# Tuning a nanobody against a bacterial NTF2 family protein

The starting design is a nanobody that sits across helices, strands and loops of a bacterial nuclear transport factor 2 (NTF2) family protein. All structures and outcomes here are computer predictions, not measurements.

Target sequence: MKRKQDQTHTKKKMKVIENYKMAIENSDENLLKEVFASQVRVEVPAGPSVDHPASTASYILSQVAKTAPGIRCDLTADAGNNWFFLCFEGELESQKLQAIDQVHLNNDGKIDHIIIYMRPIPVAQKFAEVIMQRLQPAR

Starting nanobody: QVQLVESGGALVQPGGSLRLSCAASGFSIGFFEMRWYRQAPGKEREWVAGMSPDSRKTSYEDSVKGRFTISRDDARNTVYLQMNSLKPEDTAVYYCNVSFFAGYWGQGTQVTVSS

Here is the predicted structure of the unmutated complex.
Amino acid sequence: MKRKQDQTHTKKKMKVIENYKMAIENSDENLLKEVFASQVRVEVPAGPSVDHPASTASYILSQVAKTAPGIRCDLTADAGNNWFFLCFEGELESQKLQAIDQVHLNNDGKIDHIIIYMRPIPVAQKFAEVIMQRLQPAR
Amino acid sequence: QVQLVESGGALVQPGGSLRLSCAASGFSIGFFEMRWYRQAPGKEREWVAGMSPDSRKTSYEDSVKGRFTISRDDARNTVYLQMNSLKPEDTAVYYCNVSFFAGYWGQGTQVTVSS
């Protein structure tokens, strides 16, 4: 009983994490909305945490692969306590970048917290400038 | 280019009021937490006030609560800091800030509270 439910919850959690990975890689805003909780706390490399509604967080994060085309996640780790690490590599203007998304699932299996680490610093600063300039007010 | 330009700093007597402005260009302020910081001579820069992307949550450093109000005008892409009941310890250069993967700062505007 307990072991069967644990495997089912693990499969559900891994599906959510796989969907997040694919949504980032493919700029799939709708898939991000499906996996996000109604409010998502987002911590960025240089700034304070910001709580976003799912619609805003999904729009913002859908710009990642548009800013760094071909970005891919080749390593995912289950860190316990509903925390996961996804390691991304990509390029911006022919400059290599590496990022880690530290992602938390709430009790409903939705993403409610994302912490983003990015290197090297000059490329991360350029990435931030480009993505900020892409963001347009809602129609 | 992402830019922040503060204005409205002045010399004012204790008990007076002042409104600071922060004009943003190169991005829409509605997506980001906007913050005010200040730096007094010989001191570290300190956080003063913050406002969530949709203006639904504001927060203030304890010494300015009830006296300072952060607000914004999305049509002008501008953030404001209304400062009332000013005290000599409010004397500082005031900076507007936005952070998203990297931190962006304005050049600051000088506020001096003196008899």

Residues are numbered sequentially along each chain, without an antibody numbering scheme. The nanobody's CDR3 lays F100 and F101 on a hydrophobic surface around target V44, F127 and I131. In CDR1, F31 and F32 meet target L135 and its neighbours, while CDR2 reaches the strand carrying target V50 and H52. Each trial makes substitutions in the nanobody and is compared with the working design, the best so far.

## Trial 1: F31S

F31S brings a large predicted loss. The CDR1 phenylalanine lies against target Y59, I60 and L135 to P137, and with serine there is no reliable docked structure. A small polar side chain probably cannot cover this largely nonpolar patch.

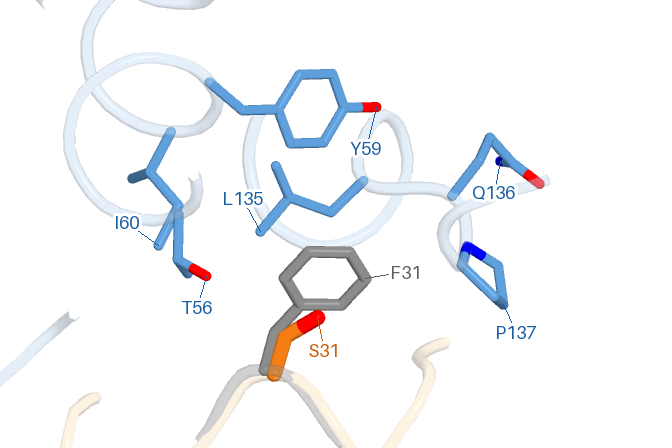
F31S laid onto the earlier pose near target Y59, I60 and L135, with the old side chain gray, the new one orange and target residues blue. In every panel, a dashed line is a polar contact in that particular model; the description keeps to bonds found in a majority of the models.

## Trial 2: F100L/A102V

With F100L/A102V, the design ranks lower. In CDR3, F100 rests on target V44, I60, I131 and M132, and A102 on target Q125. The variant's placement is uncertain. Leucine may fill less space than the ring, or branched valine may crowd the loop.

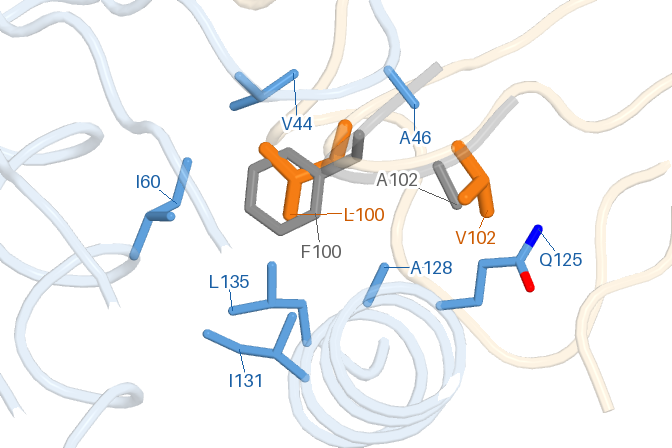
F100L/A102V near target V44, I60, Q125 and I131.

## Trial 3: F100M/F101R

Predicted affinity decreases sharply with F100M/F101R, and no convincing pose emerges. Both CDR3 rings are gone, including the one against target V44, P45, I116, F127 and A128. Arginine's charge would plausibly be costly among these residues, though methionine may share the blame.

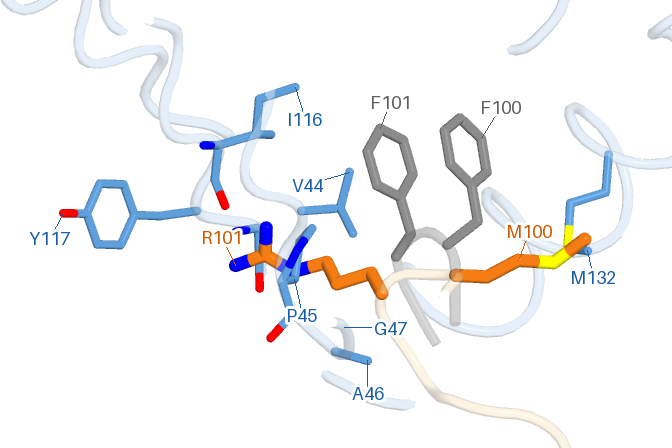
F100M/F101R laid onto the earlier pose near target V44, P45, I116 and M132.

## Trial 4: R35G/P53S

R35G/P53S is predicted to be harmful. Nanobody R35 leans on target P48, and nanobody P53 on target V50 and H52. The variant has no dependable pose, but both substitutions remove packing surface and could loosen the backbone.

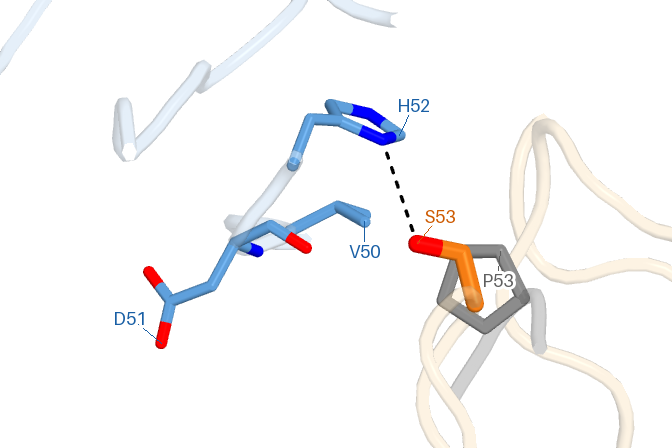
P53S beside target V50, D51 and H52.

## Trial 5: G30E/G103E

G30E/G103E gives a large predicted gain and becomes the working design. The glutamates do little directly: E30 grazes target P137, where glycine had no steady contact, and E103 only brushes target A46, as glycine did.

Elsewhere, nanobody F100 gains backbone hydrogen bonds with target A46 and G47 and packs against L135. Replacing flexible glycines may steady the loops, but this trial cannot divide the credit.

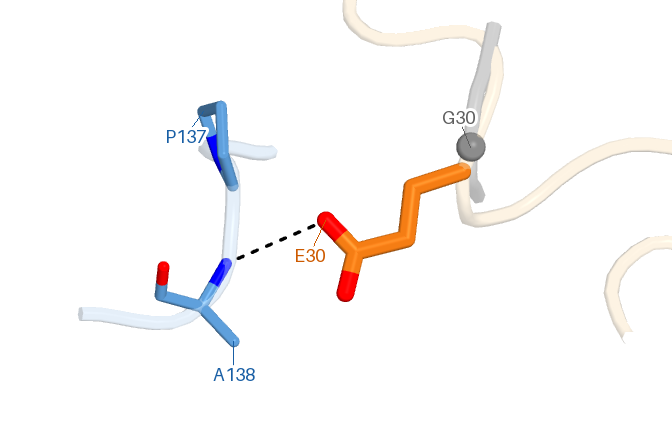
G30E beside target P137 and A138.

## Trial 6: F101L

The modelled interaction gets much weaker with F101L. Leucine keeps target V44, P45, M118, F127 and A128 but no longer reaches V64, I116 or I131. Nanobody E33 also loses target P48, and F100 loses L135. Hydrophobicity alone seems insufficient here, since the pocket appears to need the ring's size and shape.

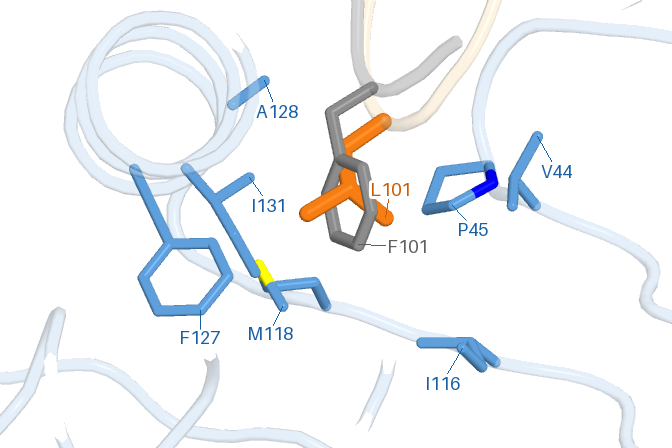
F101L among target V44, I116, F127 and I131.

## Trial 7: E33R/E103Y

E33R/E103Y ranks far lower. Tyrosine packs on target A46 more fully than glutamate, but in CDR1 arginine only skims target P48 and V50, where E33 sat against P48. Nanobody F100 loses its backbone bond to target G47 and its contact with L135, and F101 loses V64. The extra packing may come at the cost of CDR3's seating.

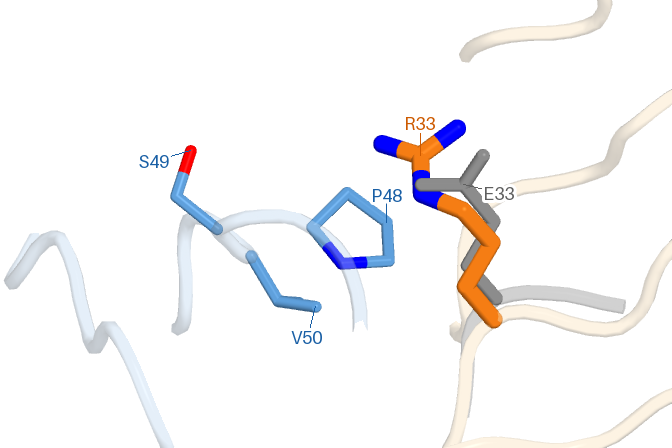
E33R near target P48, S49 and V50.

## Trial 8: T58P/A102F

Predicted affinity increases with T58P/A102F, and both are carried forward. Alanine hardly met target A46 and A128, whereas the new ring lies along I121, A124 and Q125 on a target helix. Position 58 in CDR2 makes no steady contact either way.

Nanobody D54 gains a hydrogen bond to target T56, while nanobody K57 loses its salt bridge to target D51. The ring is the visible addition, but proline could also matter by reshaping CDR2.

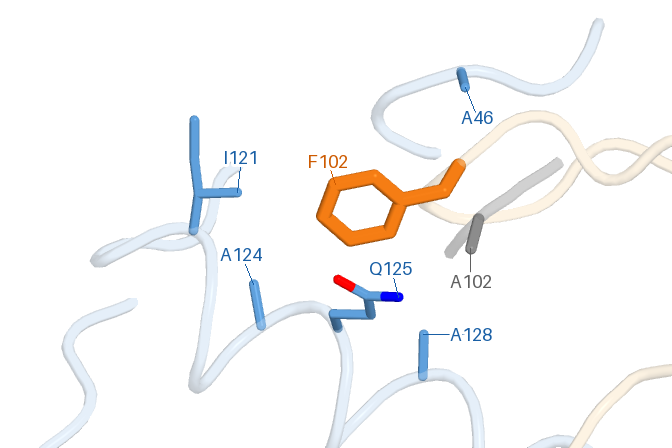
A102F beside target I121, A124 and Q125.

## Trial 9: E30G/F102A

E30G/F102A is predicted to be harmless, ranking about level, so the working design keeps E30 and F102. These reversions give up packing on target P137 and on I121, A124 and Q125, while nanobody V2 picks up target E129. That compensation may hide a cost. Alternatively, the retained E103 and P58 may matter more than their sparse contacts suggest.

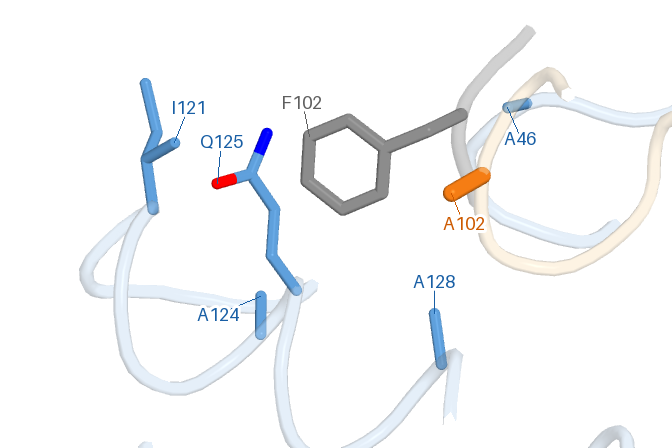
F102A near target I121, A124, Q125 and A128.

## Trial 10: F32V

F32V is predicted to be very harmful. The CDR1 ring rests on target M132 and L135, and valine holds neither. Nanobody F100 also shifts, losing its backbone bond to target A46. The ring probably both covers the target's nonpolar surface and helps position CDR3.

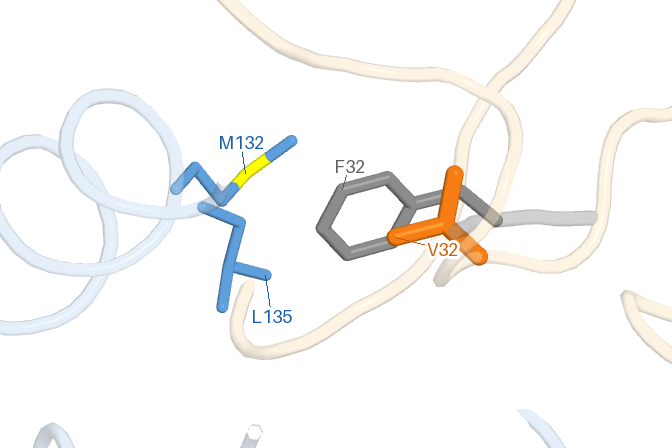
F32V beside target M132 and L135.

## Trial 11: R35K/F100H

A large predicted loss follows R35K/F100H, with no trustworthy pose. Lysine keeps the charge of R35, which packed on target P48. Histidine keeps a ring at 100, but a smaller, more polar one that likely suits target V44, I131 and M132 poorly. Neither effect is isolated.

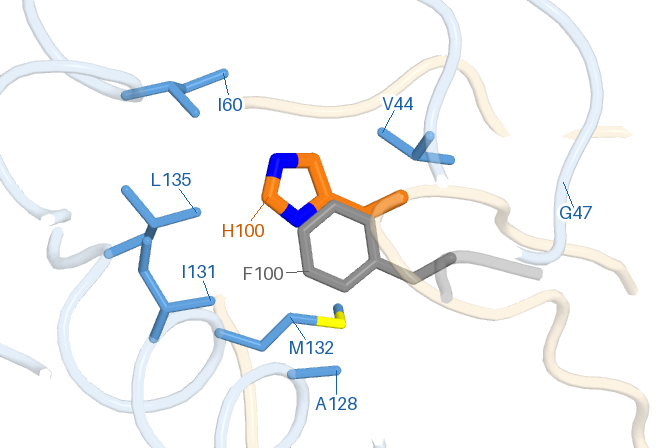
F100H among target V44, A128, I131 and M132.

## Trial 12: F31H/D54S

The modelled interaction gets weaker with F31H/D54S. Histidine holds target Y59 and L135 and hydrogen bonds to the Q136 backbone, but gives up I60 and P137. In CDR2, serine loses aspartate's bond to target T56 and only grazes target P53. The new polar contact apparently does not repay the combined losses.

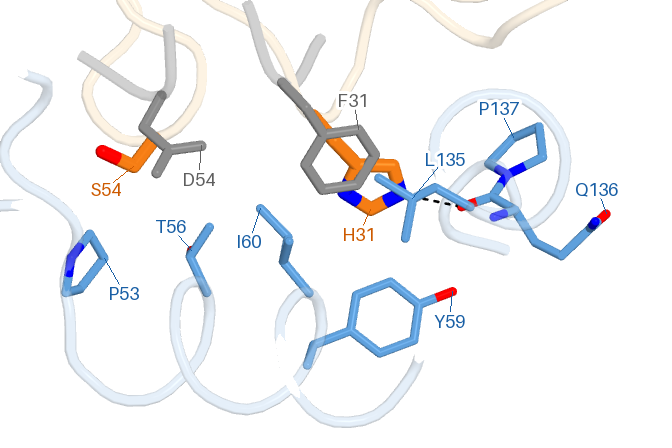
F31H/D54S near target T56, Y59, L135 and Q136.

## Trial 13: P53L/F100M

P53L/F100M ranks much lower and cannot be placed with confidence. It replaces the rigid CDR2 proline against target V50 and the CDR3 ring against target V44, A128, I131 and M132. Flexible methionine may be a poor stand-in for phenylalanine, although F100 has only been changed alongside another residue.

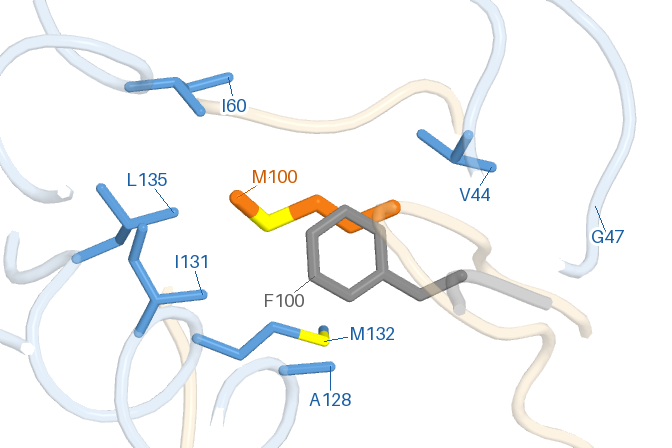
F100M near target V44, I131 and M132.

## Trial 14: S52E/E103D

Predicted affinity decreases with S52E/E103D. Position 52 in CDR2 stays clear of the target, and aspartate at 103 brushes target A46 much as glutamate did. Nanobody F31 loses target P137, while Y104 gains E129. These small shifts do not explain the result.

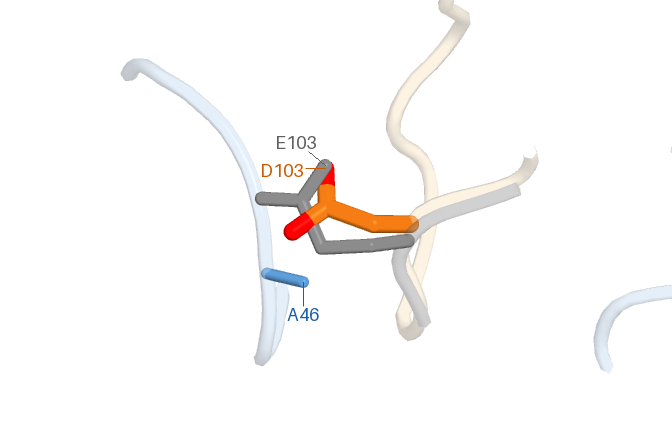
E103D beside target A46.

## Trial 15: S28N

S28N is predicted to be helpful and joins the working design. This CDR1 serine made only glancing contact with target M132, L135 and P137. Asparagine hydrogen bonds to the L135 backbone and packs on P137, and nanobody D54 gains a bond to target H52. The longer amide side chain likely reaches a backbone partner that serine could not.

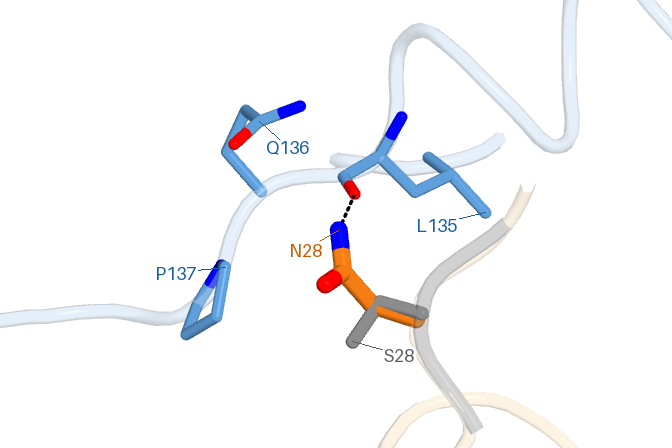
S28N beside target L135, Q136 and P137.

## Trial 16: G26P/F32V

The modelled interaction gets far weaker with G26P/F32V. Proline at the start of CDR1 packs on target Q133, which glycine only skimmed, but valine again loses M132 and L135. The backbone bond to target A46 moves from nanobody F100 to F101. F32V alone brought a large predicted loss, so it probably accounts for much of this one.

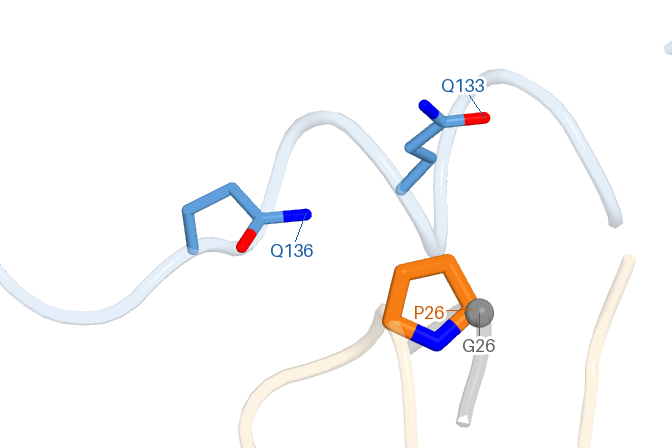
G26P near target Q133 and Q136.

## Trial 17: F32M/V98P

F32M/V98P produces a large predicted loss and no reliable pose. Methionine replaces the ring on target M132 and L135, while proline replaces a valine that scarcely reached M132. Besides the missing ring, proline's lack of a backbone NH could disrupt the strand leading into CDR3.

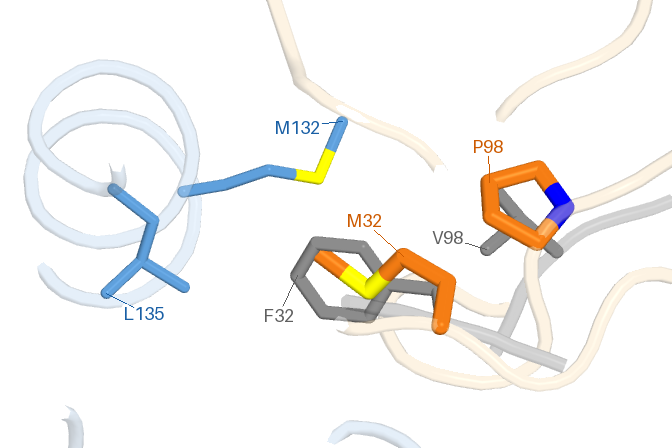
F32M/V98P near target M132 and L135.

## The final design

The best design comes from trial 15 and carries S28N/G30E/T58P/A102F/G103E. It ranks far higher than the start, and its predicted interface is confident.

Final nanobody: QVQLVESGGALVQPGGSLRLSCAASGFNIEFFEMRWYRQAPGKEREWVAGMSPDSRKPSYEDSVKGRFTISRDDARNTVYLQMNSLKPEDTAVYYCNVSFFFEYWGQGTQVTVSS

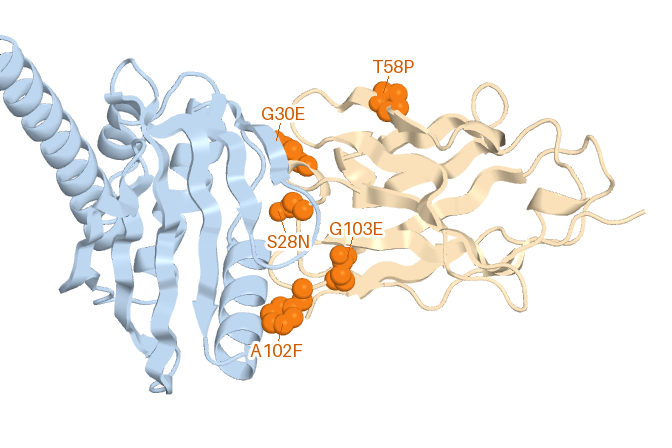
The final complex, with the target pale blue, the nanobody pale orange and side chains that differ from the start as orange spheres.

## What this target wants

The predictions favor a core of phenylalanines on the binder: F31 against target Y59 and L135, F32 against M132 and L135, and F101 in the pocket around V44 and F127. Single substitutions support each of these. F100 appears to belong with them, packing on target I131 and M132 and bonding to the A46 backbone, though its evidence comes from paired changes.

At the rim, they favor asparagine at binder position 28, within reach of the target's L135 backbone. E103 and P58 are worth keeping, although neither is tested alone, while E30 and F102 can be reverted together at little predicted cost. Binder R35, E33, P53 and D54 are also safest left in place, since every pair that alters one ranks lower.

Above all, the predictions argue against smaller, polar or charged replacements for the core rings, and against adding contacts at the edge if they come with a poorer fit for CDR3.